# A nanobody against a PaaX family regulator

The nanobody covers a patch of a PaaX family transcriptional regulator from Mycobacteriaceae: a short loop, the helices on either side, nearby strands and a tryptophan near the end of the chain.

Target: MTARARVRGIELRYLLTLYVYRFGVTTVSELVQMLDRKGFDTDGRASKAVSDALRWEVRRGRLHRVDRGRYGPGERLPRGTEHRMLRREQALLSLVAGHIDAWS

Starting nanobody: EVQLVESGGGLVQPGGSLTLSCAASGFTFSLYQMAWYRQAPGKKRELVAAITLSGSTDYMDSVKGRFTISRDNAKNSVYLQMNSLRAEDTAVYYCARGIGGPTYVDSWGQGTLVTVSS

Structure prediction before any mutation:
């Protein structure tokens, strides 16, 4: 049984940032696909929600825009911030049924 | 310009070992997931192994326990240690730069041939 969860605001921003630090430079399209595979929905159009969240994370220095439509890790992700992000990710994952391996 | 240059391929007997190397330039290597793919004659190119920014690894089932991917960010290099080689491992091996997940590749090396034969 697979359930879906809606993510927004800080929850969405942190989820995206963790993915980028885990997998490196990525695109809005790939992040939208990742959210869908893990069972997450956004408010409104996914590409806009993701783009807006990425712009916020760039302004905060956690991500940087490496090229048009491509985002990578910023200069640093403080350990306290990373821990809070991981706790929030774990909580979100508990809300969705099923598991999507990165390797599939 | 992104450049990926593989080396270390050659002829080896079944059960033997080889280490492949890939030297990267033209981009900030530490920001990208890296992978090795292979392509045997007449077959589709397939993902062999991938390594994330933090060093987490994943492997195709048929090479688990025999192959080890690693990276050295100071040398802008990624490696594939291949042990217990089999005839079915014969292929051209390609270094790849990933975008996001391991199946999205935007840059390829020229390839290095590995032949496993008596």
């Amino acid at each position: 049984m697979t359930a879906r969860a809606r993510v927004r605001g800080i929850e969405l921003r942190y989820l995206l940032t963790l993915y980028v630090y885990r997998f490196g430079v990525t695109t809005v399209s790939e992040l939208v696909q990742m959210l869908d595979r893990k069972g997450f929905d956004t408010d409104g159009r996914a590409s806009k929600a993701v783009s807006d969240a990425l712009r916020w994370e760039v302004r905060r220095g956690r991500l940087h825009r490496v090229d048009r439509g491509r985002y990578g890790p910023g200069e640093r992700l403080p350990r306290g911030t990373e821990h809070r992000m991981l706790r929030r990710e774990q909580a979100l994952l508990s809300l969705v049924a099923g598991h999507i391996d990165a390797w599939s | 310009e992104v450049q990926l240059v593989e080396s270390g391929g050659g002829l080896v007997q079944p059960g033997g070992s080889l280490t492949l190397s890939c030297a990267a330039s033209g981009f900030t290597f530490s920001l990208y997931q890296m992978a090795w793919y292979r392509q045997a004659p007449g077959k589709k190119r397939e993902l062999v192994a991938a390594i994330t920014l933090s060093g987490s690894t994943d492997y195709m089932d048929s090479v688990k326990g025999r192959f080890t991917i690693s990276r050295d960010n100071a040398k802008n290099s990624v490696y594939l240690q291949m042990n217990s080689l089999r005839a079915e491992d014969t292929a051209v091996y390609y270094c790849a730069r990933g975008i996001g997940g391991p199946t999205y590749v935007d840059s390829w090396g020229q390839g290095t041939l590995v032949t496993v034969s008596s």

The structures are computed, and every effect on binding is a prediction drawn from them rather than a measurement. Residues are numbered sequentially along each chain, without an antibody numbering scheme. All edits are in the binder, and each mutant is made from, and compared with, the best design so far.

## CDR3 and the target's loops

What does T103R do in CDR3?

Result: Predicted binding is about the same, and the edit is not kept. The threonine has no stable target contact, and the arginine only grazes target W103, apparently adding little.

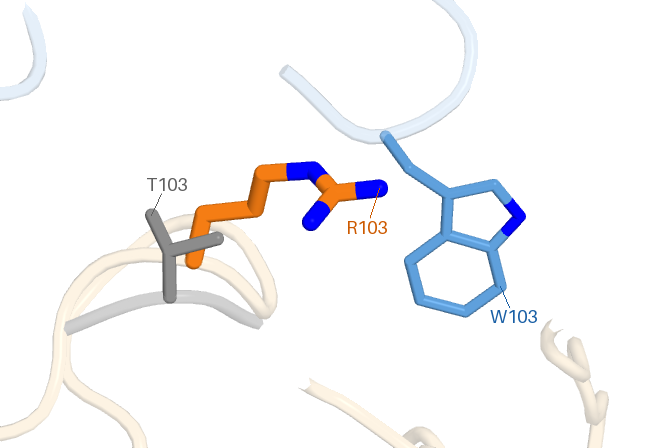
T103R beside target W103, with the old side chain gray, the new one orange and target residues blue. Dashes in these pictures mark polar contacts in a single prediction; some don't hold up in repeat predictions, and the text doesn't count them.

What happens when G100M adds a side chain to CDR3?

Result: The mutant is a far poorer predicted binder. The glycine makes a backbone hydrogen bond with the backbone of target V25, while with methionine the model cannot place the binder reliably. Such a close approach may leave no room for a side chain.

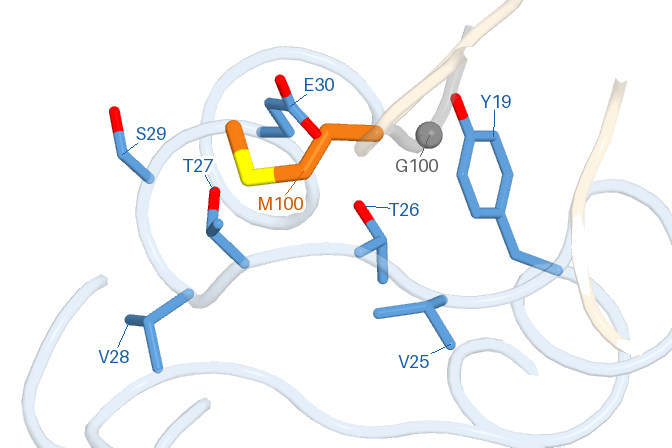
G100M laid onto the earlier pose, near target Y19, V25, T26 and E30.

## CDR2 and CDR1 around the aromatic residues

How do S54T and D58E fare together in CDR2?

Result: The pair is predicted to improve binding and is carried forward. Position 54 goes from no stable contact to brushing target Y21. Position 58 stops resting against target W103, and binder Q33 loosens against target F23. These contacts do not explain the gain, and neither edit can be credited alone.

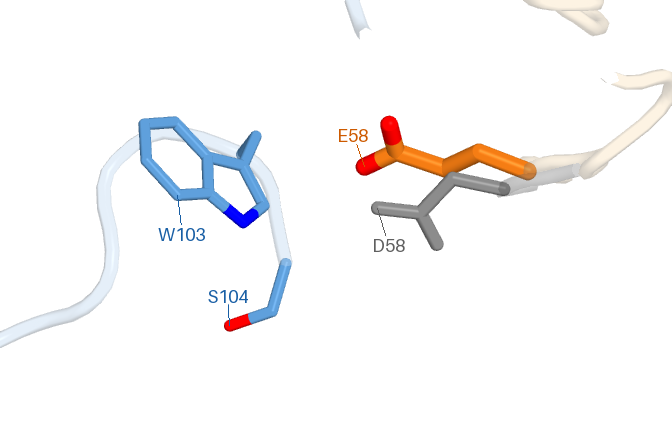
D58E beside target W103 and S104.

What does Q33R do in CDR1?

Result: By the model, this mutant is less likely to bind. Both side chains only skim target F23. Binder I99 gains contact with target T27, but binder T52 loses its packing against F23. A long, charged side chain may suit this aromatic neighborhood poorly.

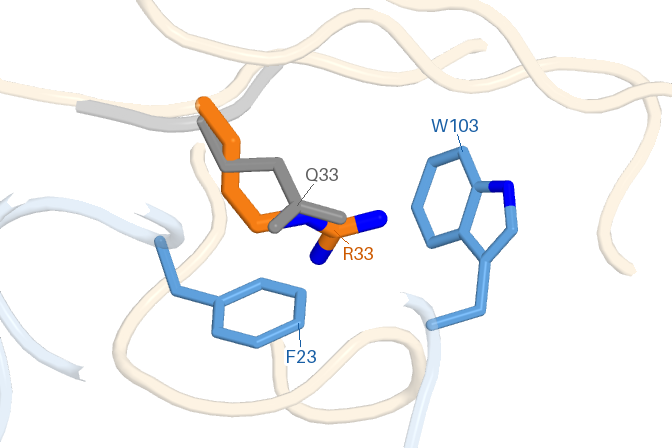
Q33R beside target F23 and W103.

## The surface around target V25 and R70

How does Y32L in CDR1 affect the complex?

Result: It is predicted to destabilize the complex greatly. The tyrosine lies against target V25, and the leucine mutant has no dependable placement. Leucine is also hydrophobic, so the shape of the ring probably matters.

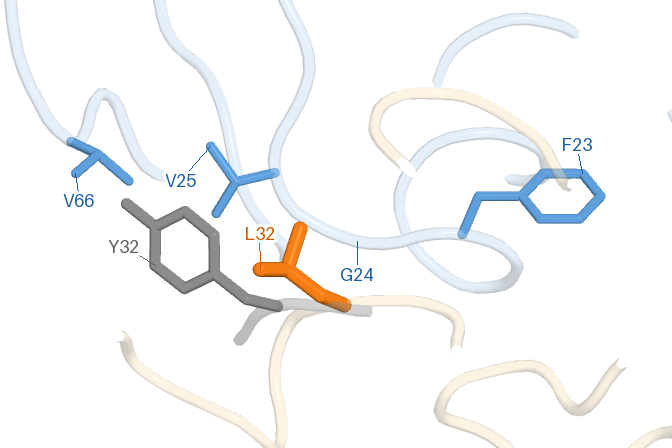
Y32L near target F23, G24, V25 and V66.

What follows from D106W in CDR3?

Result: Binding is predicted to be severely impaired. The aspartate forms a salt bridge with target R70, whereas tryptophan leaves the binding arrangement uncertain. The lost charge pairing, the added bulk or both could be responsible.

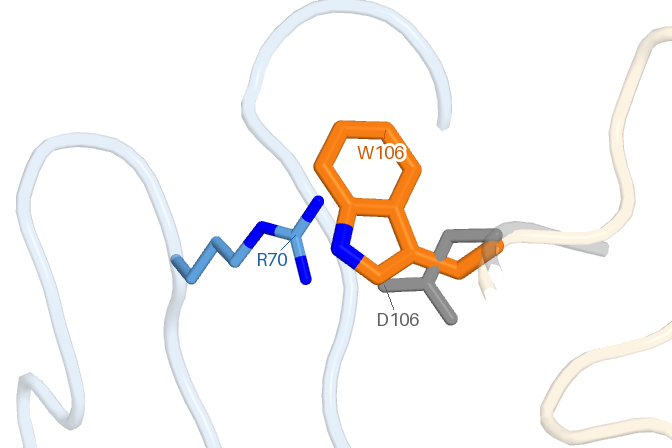
D106W laid onto the earlier pose, beside target R70.

What about a larger ring in CDR1, with Y32W?

Result: This is a poorer predicted binder, so tyrosine stays. Tryptophan lies against target V25 as tyrosine does, and the contacts show no clear cause. The penalty is smaller than with leucine, suggesting that an aromatic ring helps and that tyrosine's fits better.

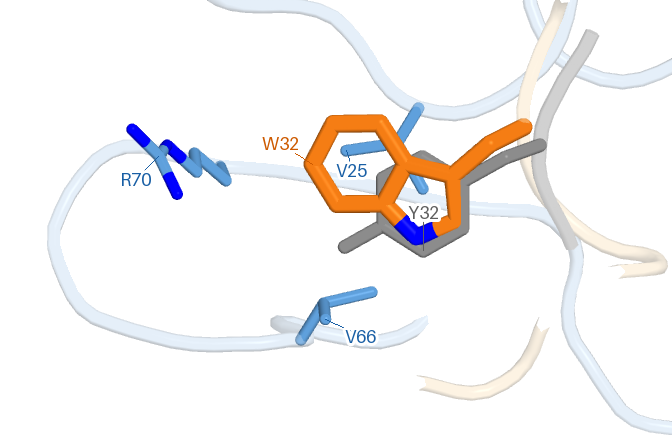
Y32W near target V25, V66 and R70.

What does L31I change in CDR1?

Result: Predicted binding is essentially unchanged, and leucine stays. Isoleucine keeps the backbone hydrogen bond with target V25 and the packing against target P73, and adds packing against V25. The hydrogen bond to target Y19 shifts from binder G101 to G100, and binder Y104 loses its bond to target Q33. Either hydrophobic isomer seems to serve.

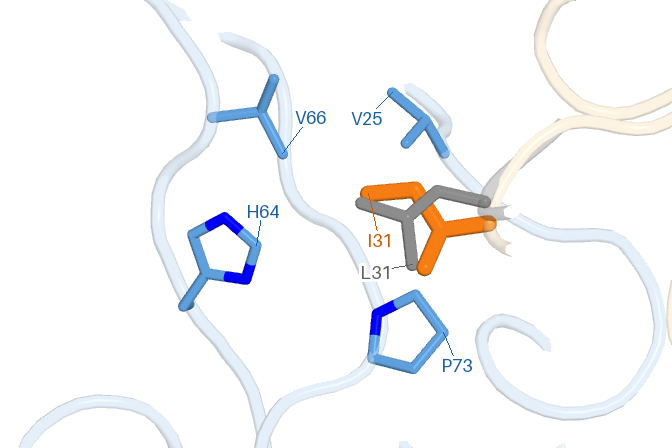
L31I near target V25, H64, V66 and P73.

## CDR1 and CDR2 over target F23

How does Q33L fare in CDR1?

Result: The mutant is a better predicted binder and becomes the best design so far. Like glutamine, leucine only skims target F23, while the backbone hydrogen bond to target Y19 passes from binder G101 to G100. That shift also occurs with L31I, without a net gain, so the benefit may come from having a nonpolar side chain beside the ring.

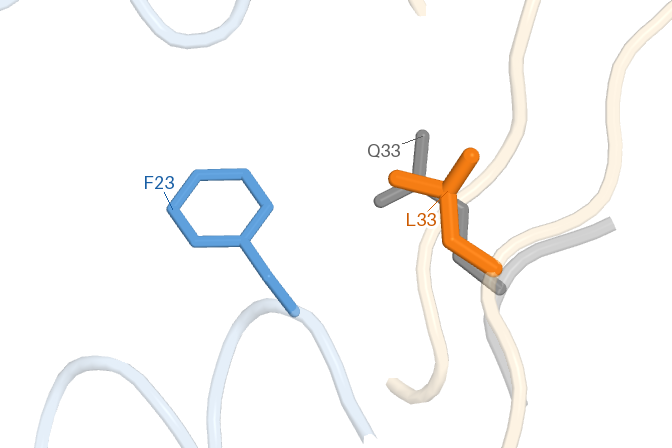
Q33L beside target F23.

What do L53V and T57S do together in CDR2?

Result: They are predicted to impair binding. Leucine 53 covers target F23 and G24, but valine reaches only G24. Position 57 loses its faint contact with target W103. Both side chains shrink, which may loosen the fit, though their effects cannot be separated.

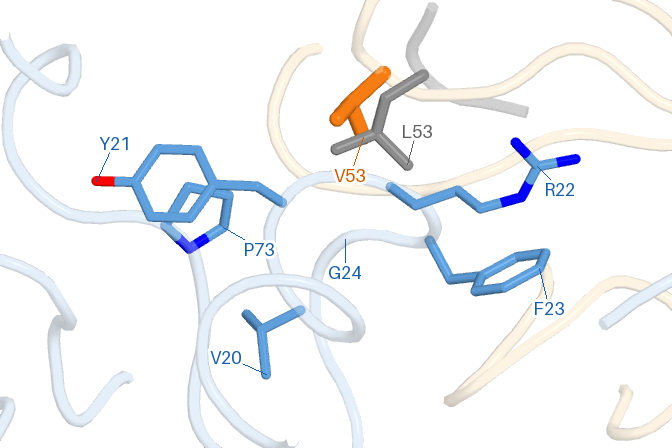
L53V near target R22, F23, G24 and P73.

What if L33V in CDR1 is paired with L53M in CDR2?

Result: The model makes this mutant far less likely to bind. Valine 33 sits more fully against target F23 than leucine does, and methionine 53 retains contact with target F23 and G24. However, binder T52 loses its packing on F23, as does binder I99 on target R70. Those indirect losses may contribute, but neither edit can be singled out.

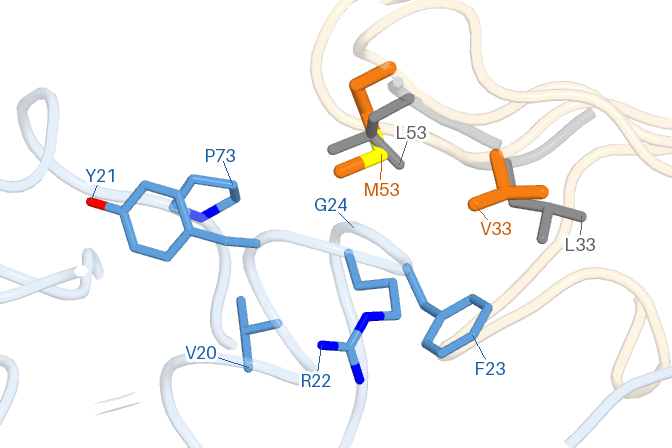
L33V and L53M near target R22, F23, G24 and P73.

How do the adjacent CDR1 edits Y32N and L33Y fare?

Result: A large destabilization of the complex is predicted. Beforehand, position 32 rests on target V25 and position 33 grazes target F23; afterward, no reliable arrangement emerges. Losing the ring at 32 is a plausible cause, given Y32L, although bulk at 33 may also matter.

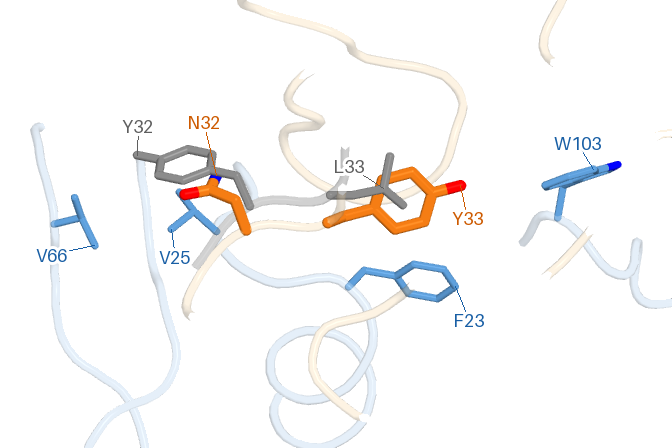
Y32N and L33Y near target F23, V25, V66 and W103.

## The V25 loop and its charged neighbors on the target

What happens when I99E puts an acid in CDR3?

Result: It yields a far poorer predicted binder. Isoleucine lies against target T26 and R70. Glutamate contacts target T26 and T27 and forms a salt bridge with R70, but also sits near the negative charge of target E30. Elsewhere, binder L33 gains contact with target W103, and binder Y104 packs against and hydrogen-bonds to target R37. Repulsion and the cost of burying a charge may outweigh these additions.

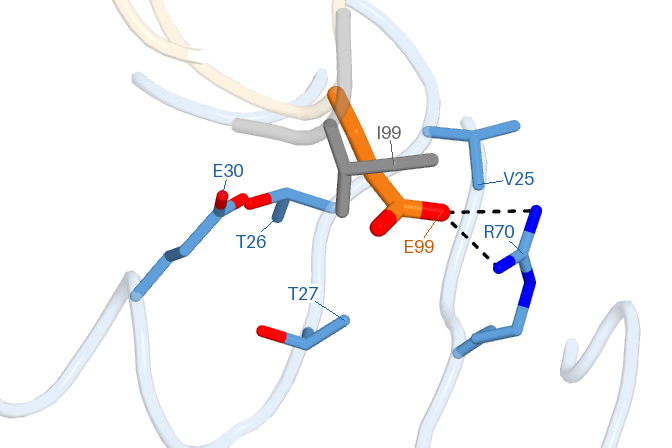
I99E near target V25, T26, T27, E30 and R70.

What does the compact, branched side chain of G100V do in CDR3?

Result: It is predicted to impair binding severely. The glycine backbone hydrogen-bonds to target Y19 and V25, and with valine the model finds no convincing placement. As with methionine, crowding is a likely reason.

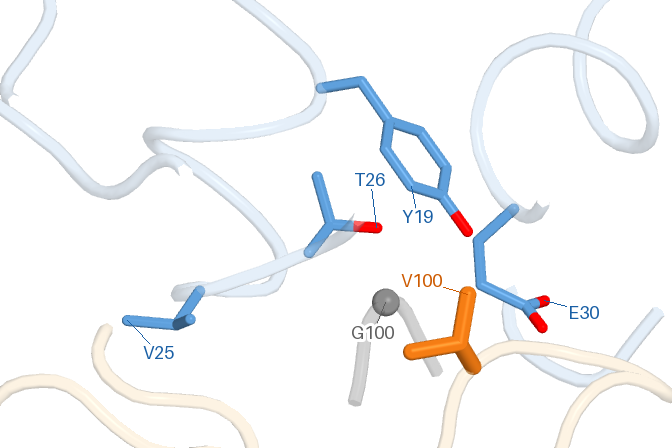
G100V laid onto the earlier pose, near target Y19, V25, T26 and E30.

How does CDR1 respond to L31D with Y32D?

Result: This mutant is much less likely to bind, by the model. The original pair covers target P73 and V25, with a backbone hydrogen bond from position 31 to V25. With the aspartates, the binder's position becomes uncertain. Short, charged side chains probably match this nonpolar patch badly.

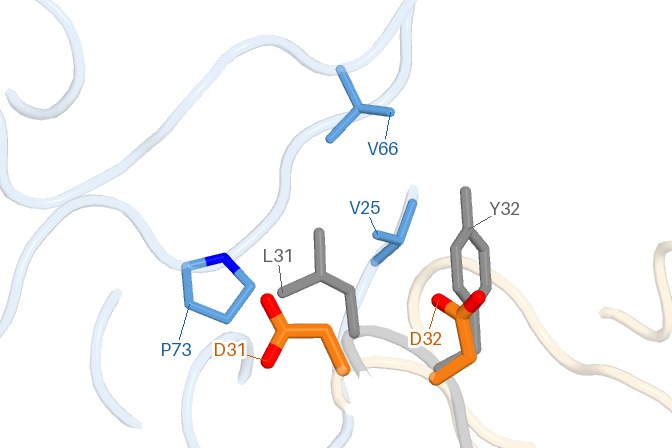
L31D and Y32D laid onto the earlier pose, near target V25, V66 and P73.

What does Y104N do in CDR3?

Result: The edit is predicted to stabilize the complex and is carried forward. Tyrosine rests against target E30 and hydrogen-bonds to target Q33, whereas asparagine both touches E30 and hydrogen-bonds to it. Binder L53 also gains a backbone bond with target R22, and binder I99 gains packing against target V25. A small hydrogen-bond donor may suit the acid and let the loops settle closer.

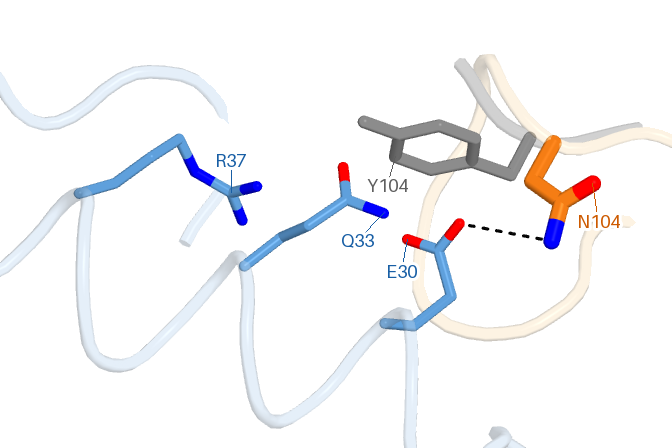
Y104N near target E30, Q33 and R37.

What comes of combining G100L and D106G in CDR3?

Result: The combination is a far poorer predicted binder and is not kept. Position 100 had supplied backbone bonds to target Y19 and V25, and position 106 the salt bridge to target R70. The mutant cannot be placed with confidence. Earlier edits at each position suggest that either change could be responsible.

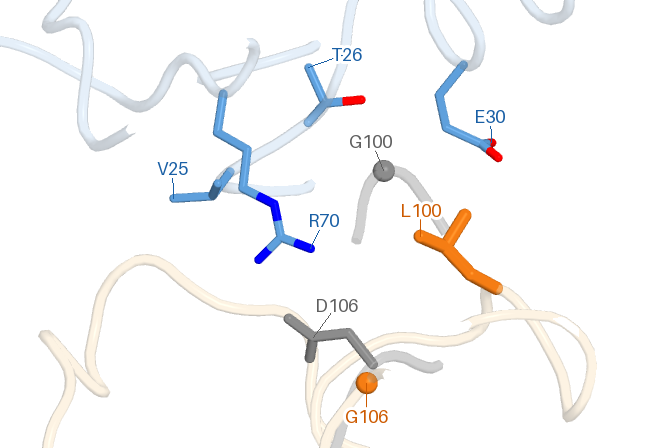
G100L and D106G laid onto the earlier pose, near target V25, T26, E30 and R70.

## The whole interface

The best design overall carries Q33L, S54T, D58E and Y104N. It is a far better predicted binder than the start, and its interface is modelled with confidence. In this complex, binder L33 lies against target F23, and binder E58 against target W103, a contact it lacked when first introduced.

Final nanobody: EVQLVESGGGLVQPGGSLTLSCAASGFTFSLYLMAWYRQAPGKKRELVAAITLTGSTEYMDSVKGRFTISRDNAKNSVYLQMNSLRAEDTAVYYCARGIGGPTNVDSWGQGTLVTVSS

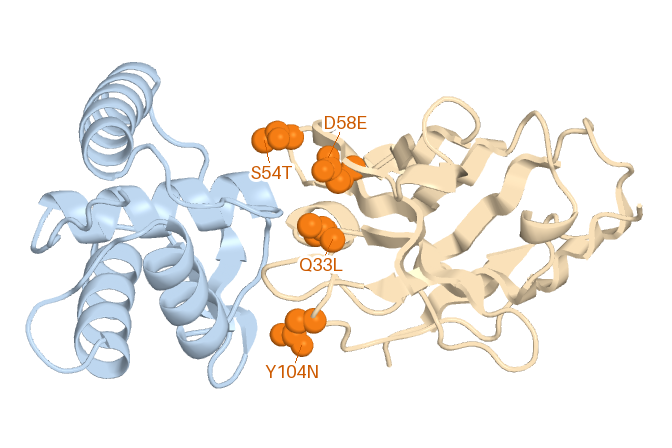
The final complex, with the target pale blue, the binder pale orange and side chains that differ from the start as orange spheres.

What does this target want from a binder?

The predictions favor a close fit around target V25, with backbone hydrogen bonds from binder positions 31 and 100. They prefer glycine at 100, leucine or isoleucine at 31, and tyrosine at 32. Target F23 is covered by binder L33, T52 and L53, and target W103 by binder A50, E58 and P102. Near the target's charges, the favored residues are aspartate at 106 for R70, asparagine at 104 for E30, and nonpolar isoleucine at 99. T54 and E58 are supported only as a pair.

The predictions argue against adding bulk at binder position 100, replacing Y32 or D106, or placing arginine at 33, glutamate at 99, or acids at both 31 and 32. Additional contacts, even a salt bridge, do not by themselves make a better predicted binder.